Nanobody designs against a Bradyrhizobium TonB family protein

Target, a TonB family protein from Bradyrhizobium (possibly a single domain): MSSFQGQMRRAVESALIYPASARATGQHGRARVTFDYLDGRVSGISLSQSSGSSVLDQAALATIRSAHYPPPPPEMSHRTLHLSIFVEFKGGT

Starting nanobody, numbered sequentially along the chain: QVQLVESGGGPVEAGGSLRLSCAASGRTLGDSIVAWFRQAPGKEREFLSVLFWENGITSIADSVKGRFTMSRDPAKITVYLQMNGLKPEDTAVYYCAAGRGDSDLFEFRNEDFYDWGQGTQVTVSS

Co-folded model of the target and the binder:
């Protein structure tokens, strides 16, 4: 796994907030979010696979919008990257 | 394995339009991703567009954004590539490909796709 990919995953994980209402009712799952990344900024954010919970799905979209992304490595600078990342909400871990 | 058959290619004049089809069979697509690629003579395969089969969400390469649109017909288990404003540089063999959507994807590369169609030729004359 490349260093940039690991940095992207850590940025998403660091922004994740498990909704209190979903945690209290035992809701868990993962949502797939597809988006564009260009030089540290994201756009075109879409839910490409539901977690099965609308509360978790909205939290996944919010996570991708709010994450603090690393700068691109030099070979990817000024080039739009097309990403698909699972945002996972693990129950009872 | 998914069987993929492309159609709808052919000659077209610059500025014209074509709609490519890719019919899938063999199994349901489920959470699969389906993509269009193209390969011009002497070049590597180029990613154009991907569709997440489960809900029809698409992503499209910057090089064709605004001109090409990907869509699906779930009843026919078919994806489409609508190509508008065609240019001679769009001349290539166009491929449909299917892959798994169950992991994180950083770019949509050739190796992310396991089932490939035979390709359909698009030739854009000036």
């Amino acid at each position: 796994m490349s260093s940039f990919q690991g940095q992207m995953r850590r940025a998403v994980e660091s922004a994740l907030i498990y909704p209190a209402s979903a945690r209290a009712t035992g809701q868990h799952g993962r949502a797939r979010v597809t988006f564009d990344y260009l030089d540290g900024r994201v756009s075109g954010i879409s839910l490409s696979q539901s977690s099965g919970s609308s509360v978790l799905d909205q939290a996944a979209l919010a996570t991708i919008r709010s994450a603090h992304y690393p700068p691109p490595p030099p070979e990817m600078s000024h080039r739009t990257l097309h990403l698909s990342i699972f945002v996972e909400f693990k129950g009872g871990t | 394995q998914v069987q993929l058959v492309e159609s709808g290619g052919g000659p077209v004049e610059a500025g014209g339009s074509l709609r490519l089809s890719c019919a899938a069979s063999g199994r349901t697509l489920g959470d699969s991703i389906v993509a269009w690629f193209r390969q011009a003579p002497g070049k590597e395969r180029e990613f154009l567009s991907v569709l997440f089969w489960e809900n029809g969400i698409t992503s499209i390469a910057d090089s064709v954004k605004g001109r090409f649109t990907m869509s699906r017909d779930p009843a026919k288990i078919t994806v489409y590539l609508q190509m508008n404003g065609l240019k001679p540089e769009d001349t290539a063999v166009y491929y449909c490909a299917a892959g798994r959507g169950d992991s994180d994807l950083f770019e949509f590369r050739n190796e992310d796709f396991y089932d490939w169609g035979q390709g359909t030729q698009v030739t854009v004359s000036s």

All structures and effects on binding here were predicted by computer, not measured.

Design 1. F52L/L105V ranked far worse than the starting sequence. In CDR2, Phe52 had rested across the target's Arg32, Thr34, Ser48 and Ser84, while Leu105 in CDR3 had lain against Ser84 and shared a backbone hydrogen bond with it. The variant could not be docked reliably. Leucine lacks a flat ring for covering a strand surface and beta-branched valine is shorter than leucine, so either swap may have spoiled the fit.

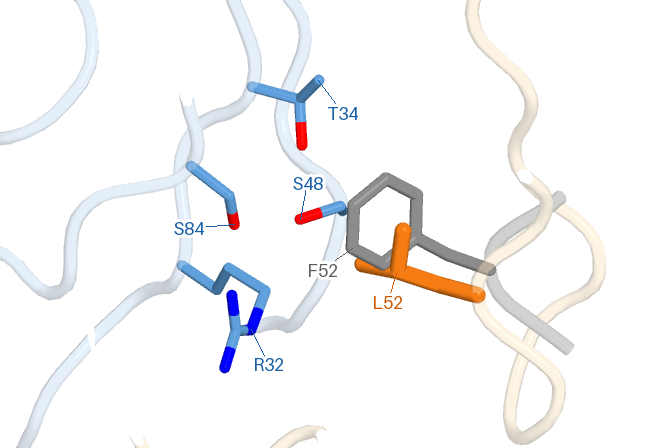
F52L beside target Arg32, Thr34, Ser48 and Ser84, with the old side chain gray, the new one orange and target residues blue. Throughout, dashed lines are the polar contacts of just the one model drawn; only those that persist from model to model count as bonds in the text.

Design 2. F52N/E54Y/S59R/L105F also ranked far worse, with no dependable placement on the target. The swaps removed the Phe52 ring, enlarged Leu105 and replaced Glu54, which had only grazed target Gln49. They also put a long, positive arginine where Ser59 had hydrogen-bonded to target His82. With so much changed together, no single cause could be picked out.

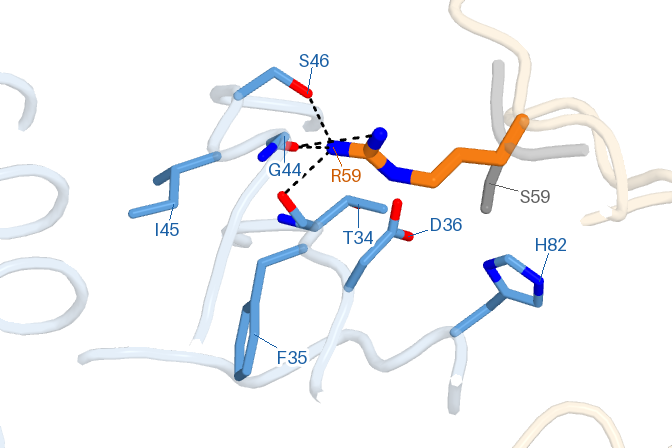
S59R near target Thr34, Asp36, Ser46 and His82.

Design 3. Two prolines in CDR3, S103P/E111P, gave a far worse ranking and an unresolved binding mode. Ser103 had only brushed target Ser84 and Phe86, and Glu111 had no lasting contact, so lost side-chain interactions explained little. Proline restricts the backbone and removes an amide hydrogen, which may have mattered at 103, just ahead of the stretch that paired with the target's strand.

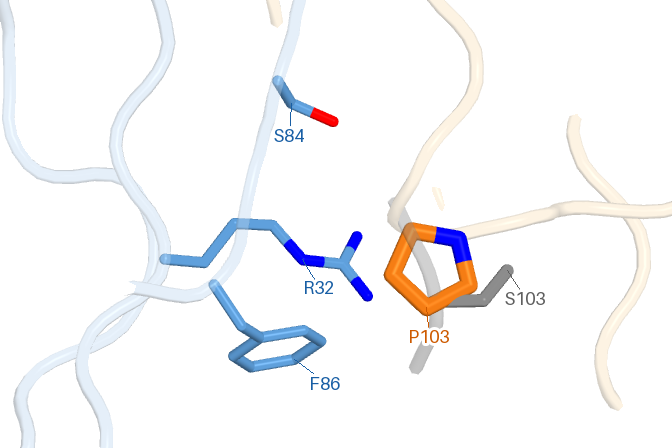
S103P with target Arg32, Ser84 and Phe86.

Design 4. D31E/G99I/F106Y/F108Y ranked better and became the parent sequence. In CDR1, Asp31 had hardly reached target Arg32 and Gln49, whereas the longer Glu31 lay against Gln49 and hydrogen-bonded to it. Tyr106 kept the old phenylalanine's contacts with the target's helical Gln5 and Met8 and with strand residues Leu83 and Ile85, giving up Arg9 but adding a hydrogen bond to the Gln5 backbone. Tyr108 stayed against target His82 and let go of Ser84, and position 99 made no persistent contact before or after. The added hydrogen bonds were a plausible source of the gain, although no swap was tested alone.

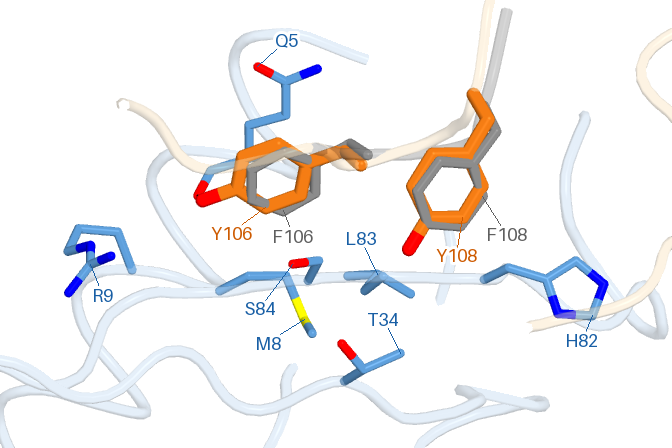
F106Y/F108Y among target Gln5, Met8, Arg9, His82, Leu83 and Ser84.

Design 5. With F52Q/E54T, the ranking was far worse than for the parent sequence, and no credible complex emerged. Glu54 had merely skimmed target Ser48, Gln49 and Ser50, so the likelier loss was Phe52. A flexible, polar glutamine would probably be a poor substitute for a ring lying against the target's Thr34 and the aliphatic part of its Arg32.

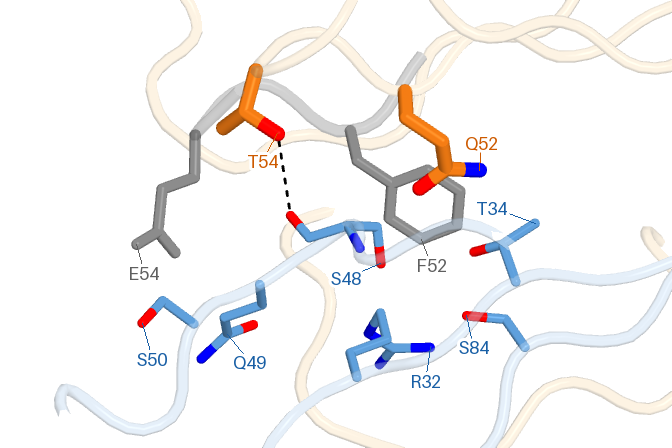
F52Q/E54T facing target Arg32, Thr34, Ser48, Gln49, Ser50 and Ser84.

Design 6. F52N/E54R/S103H/Y108W ranked far worse. Besides losing the Phe52 ring, it reversed the charge at 54, enlarged Ser103, whose backbone had been hydrogen-bonded to target Arg32, and put a bulkier ring where Tyr108 had met target His82. Its position on the target was too uncertain to tell which swap did the damage.

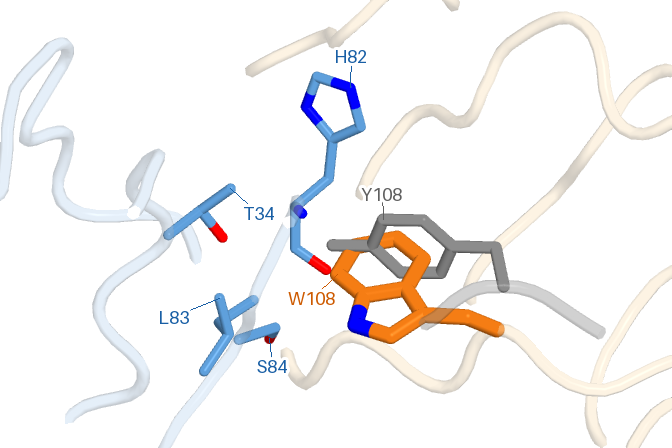
Y108W laid onto the parent sequence's pose, near target Thr34, His82, Leu83 and Ser84.

Design 7. I33D/Y108W came out far worse too, again without a trustworthy pose. Ile33 in CDR1 had made only glancing contact with target Arg32, and placing an acid near that arginine brought no evident benefit. Isoleucine may have helped support the binder's own loops, or tryptophan may have been too large for the spot beside target His82.

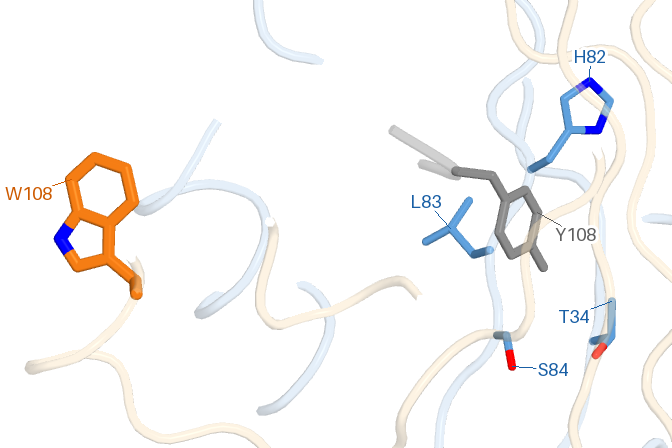
Y108W superimposed on the parent sequence's pose, with target Thr34, His82, Leu83 and Ser84.

Design 8. The combination I57L/G101F/L105V/E107S ranked far worse and could not be placed with confidence. In the parent sequence, Ile57 had leaned on target Ser46 and Ser48, the backbones of Gly101 and Leu105 had hydrogen-bonded to target Arg32 and Ser84 respectively, and Glu107 had formed a salt bridge with target Arg79. Serine could not replace that charge pair, and a ring at 101 or a branch at 105 may also have disturbed the loop.

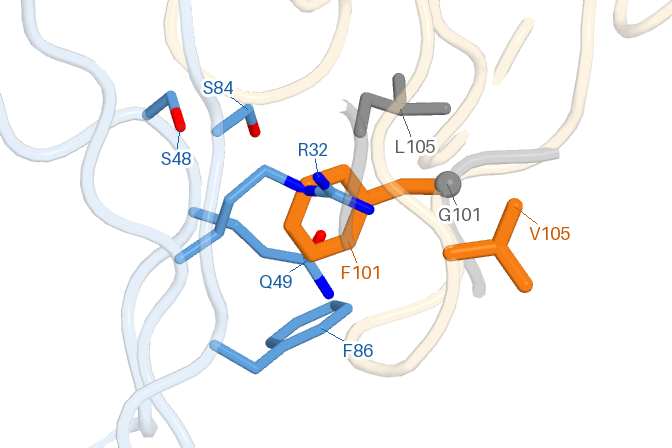
L105V/G101F laid onto the parent sequence's pose, near target Arg32, Ser48, Gln49, Ser84 and Phe86.

Design 9. G101Y/Y106V ranked far worse, leaving no clear binding mode. Valine was probably too short to fill the hollow Tyr106 had occupied among target Gln5, Met8, Leu83 and Ile85, and it had no hydroxyl to offer the Gln5 backbone. As in design 8, an aromatic ring also replaced Gly101, possibly crowding the approach to target Arg32.

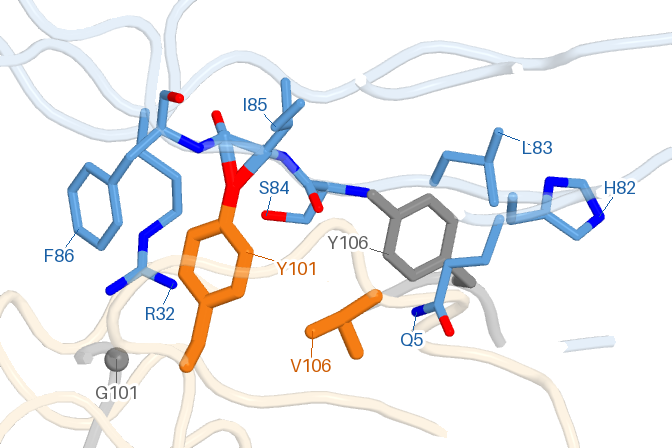
Y106V/G101Y with target Gln5, Arg32, Leu83, Ile85 and Phe86.

Design 10. A far worse ranking followed E107S/Y108Q. These neighboring CDR3 swaps took away the acid that had paired with target Arg79 and the ring that had rested on target His82. No reliable complex was predicted, which suggested that at least one of those interactions helped hold this end of the loop down.

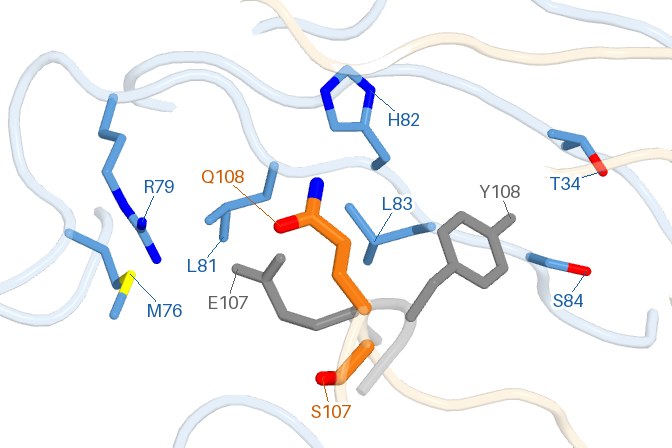
Y108Q/E107S laid onto the parent sequence's pose, beside target Thr34, Arg79, Leu81 and His82.

Design 11. N55D/L105F ranked far worse, and its pose remained unsettled. Asn55 in CDR2 had touched target Ser48 and hydrogen-bonded to the Leu47 backbone. Aspartate has almost the same shape but lacks the side-chain donor. At 105, phenylalanine added bulk to a residue whose backbone had paired with target Ser84. This design alone could not separate the two effects.

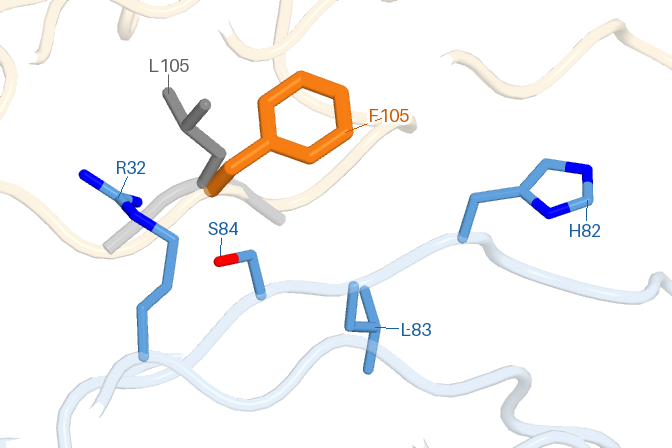
L105F near target Arg32, His82, Leu83 and Ser84.

Design 12. I33E/D102I likewise ranked far worse, with no convincing pose. Ile33 had sat at the fringe of target Arg32, and Asp102 at the fringe of Arg30, Arg32 and Phe86. Such light contacts did not account for the drop. A second acid tried at 33 may again have unsettled the binder's loops, or Asp102 may have been useful as a negative charge near the arginines.

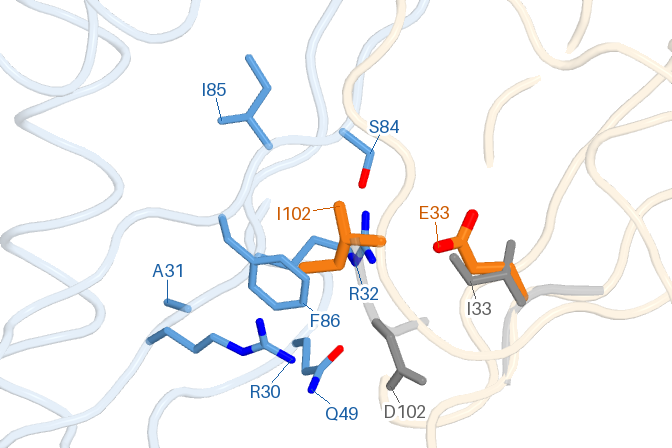
D102I/I33E laid onto the parent sequence's pose, near target Arg30, Arg32, Gln49 and Phe86.

Design 13. N55D/E111P ranked far better and took over as the parent sequence. The binder shifted on the target, and Asp55 now lay against target Gln49 and hydrogen-bonded to the Ser50 backbone, replacing asparagine's contacts with Leu47 and Ser48. Glu31 gained a salt bridge with target Arg30, a backbone hydrogen bond to Arg32 and contact with Phe86. In exchange, Ser103 lost its bond to target Arg32, and Asp104 left target Ile85 and Phe86. Pro111 made no lasting contact, so any contribution was presumably indirect, perhaps through stiffening CDR3. Each swap had appeared in an earlier loss, which cast suspicion on their partners there, S103P and L105F.

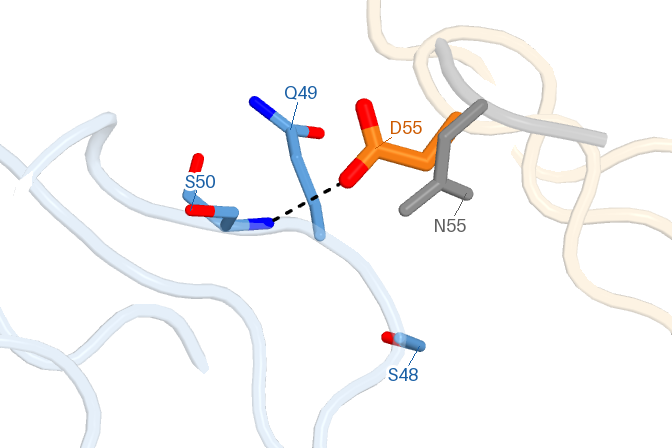
N55D beside target Ser48, Gln49 and Ser50, with the old binder laid onto the new pose.

Design 14. E31D/G101E ranked about level with the parent sequence and was not kept. Asp31 preserved the salt bridge to target Arg30, the hydrogen bonds to Arg32 and Gln49 and the contact with Phe86, losing only its close packing against Gln49. Elsewhere, Leu105 picked up target Met8. In the shifted pose neither glycine nor glutamate at 101 engaged the target consistently, which may be why that swap was tolerated.

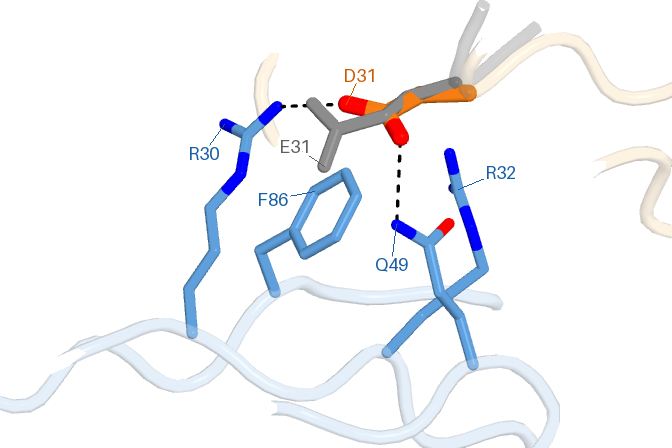
E31D with target Arg30, Arg32, Gln49 and Phe86.

Design 15. E31D/Y106Q ranked better, making it the new parent sequence. Asp31 held on to target Arg30, Arg32 and Phe86 but released Gln49. Since the pose had shifted, Tyr106 no longer filled the hollow by the target's helix and instead paired through its backbone with target Ser84. Gln106 kept that pairing and added a hydrogen bond to target Arg32, a good use for a polar amide. Leu105, now the hollow's occupant, again gained target Met8. Comparison with design 14 pointed toward Y106Q as the helpful swap, though G101E could have masked a benefit from E31D there.

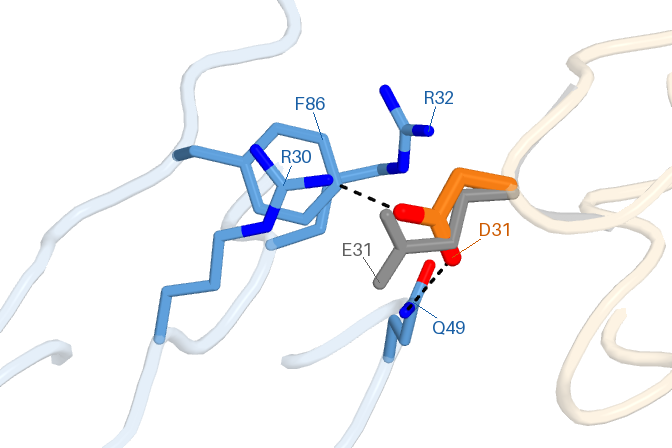
E31D among target Arg30, Arg32, Gln49 and Phe86.

Design 16. D31H/I33L/D55L/R109T ranked far worse. His31 retained the backbone bond to target Arg32 but lost the Arg30 salt bridge and the Phe86 contact. Leu55 touched target Ser48 in place of Gln49 and gave up the hydrogen bond to the Ser50 backbone. Leu33 and Thr109 still met target Arg32 and His82 respectively, as their predecessors had, while Glu107 lost target Leu81. Removal of the two aspartates and their polar interactions was the most likely explanation.

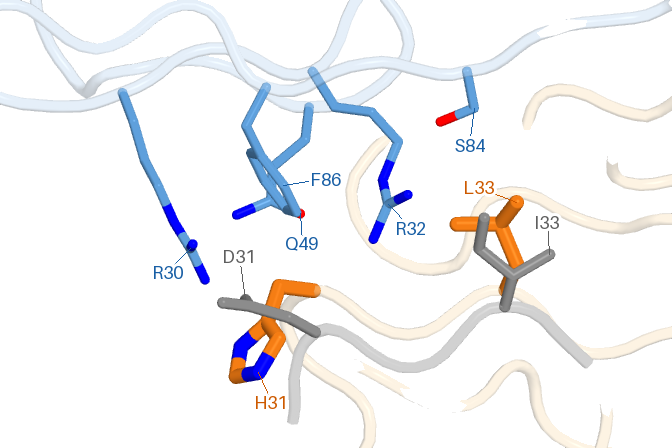
D31H/I33L near target Arg30, Arg32, Gln49, Ser84 and Phe86.

Design 17. L105I/Y108S produced a far worse ranking and no dependable complex. Leu105 had nestled among target Gln5, Met8, Leu83 and Ile85, and isoleucine, though just as hydrophobic, branches closer to the backbone and may have fitted poorly. Tyr108 had spread across target Thr34, His82, Leu83 and Ser84 while pairing with the His82 backbone. Serine could cover little of that surface, so either swap could have been responsible.

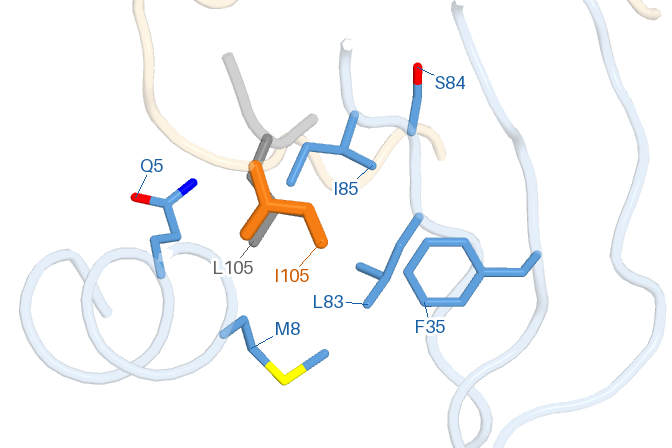
L105I among target Gln5, Met8, Leu83 and Ile85.

Design 18. I33M/F52N ranked worse and was dropped. Met33 kept target Arg32 and reached Ser84 as well. Asn52 stayed by target Ser48 and hydrogen-bonded to Gln49, but lacked the ring's contacts with Arg32 and Thr34. Farther away, Ile57 lost target Ser48, Asp104 its salt bridge with target Arg9, and Glu107 its contact with target Leu81. The binder could still be placed without Phe52, but the new contacts apparently did not make up for those losses.

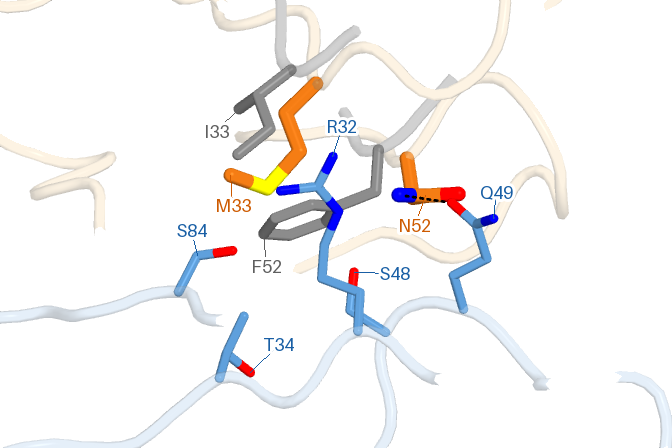
F52N/I33M with target Arg32, Thr34, Ser48, Gln49 and Ser84.

Design 15 was the best overall, with a confidently predicted interface and a far better ranking than the start. Because position 31 had returned to aspartate, its net swaps were N55D/G99I/F106Q/F108Y/E111P.

Final sequence: QVQLVESGGGPVEAGGSLRLSCAASGRTLGDSIVAWFRQAPGKEREFLSVLFWEDGITSIADSVKGRFTMSRDPAKITVYLQMNGLKPEDTAVYYCAAIRGDSDLQEYRNPDFYDWGQGTQVTVSS

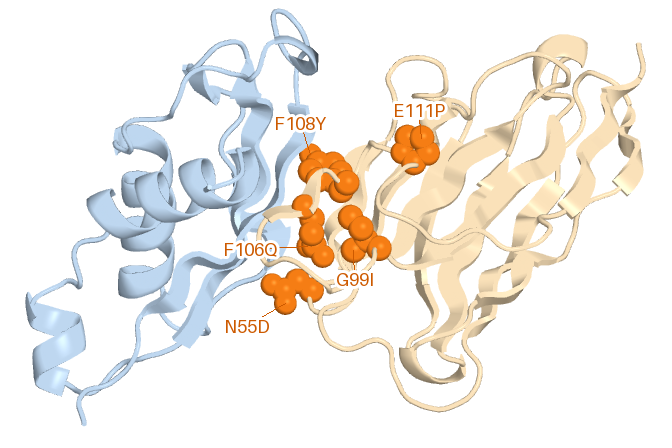
The whole final complex, with the target pale blue, the binder pale orange and side chains that differ from the start shown as orange spheres.

For this target, the predictions favored a CDR3 lying along the strand from Leu81 to Ile85, with backbone hydrogen bonds from binder position 106 to target Ser84 and from 108 to target His82. They favored leucine at 105 for the hollow formed by target Gln5, Met8, Leu83 and Ile85, and aromatic rings at 52 and 108 to cover the strand surface around target Thr34. The choice at 106 depended on the pose: a ring suited it while it faced the hollow, and glutamine suited it once it could reach target Arg32.

Around that core, the best modelled interface matched acids to the target's arginines, with Asp31 at Arg30, Asp104 at Arg9 and Glu107 at Arg79. Asp55 bonded to the target's Ser50 backbone, while Ile33 and Ile57 supplied nonpolar contact with target Arg32 and Ser48.

The predictions disfavored designs that replaced Phe52, Leu105 or Ile33, put tryptophan or a nonaromatic residue at 108, placed a ring at 101 or proline at 103, or removed the acids at 31, 55 or 107. Every swap was made alongside others, so these cautions apply most firmly to the combinations tried.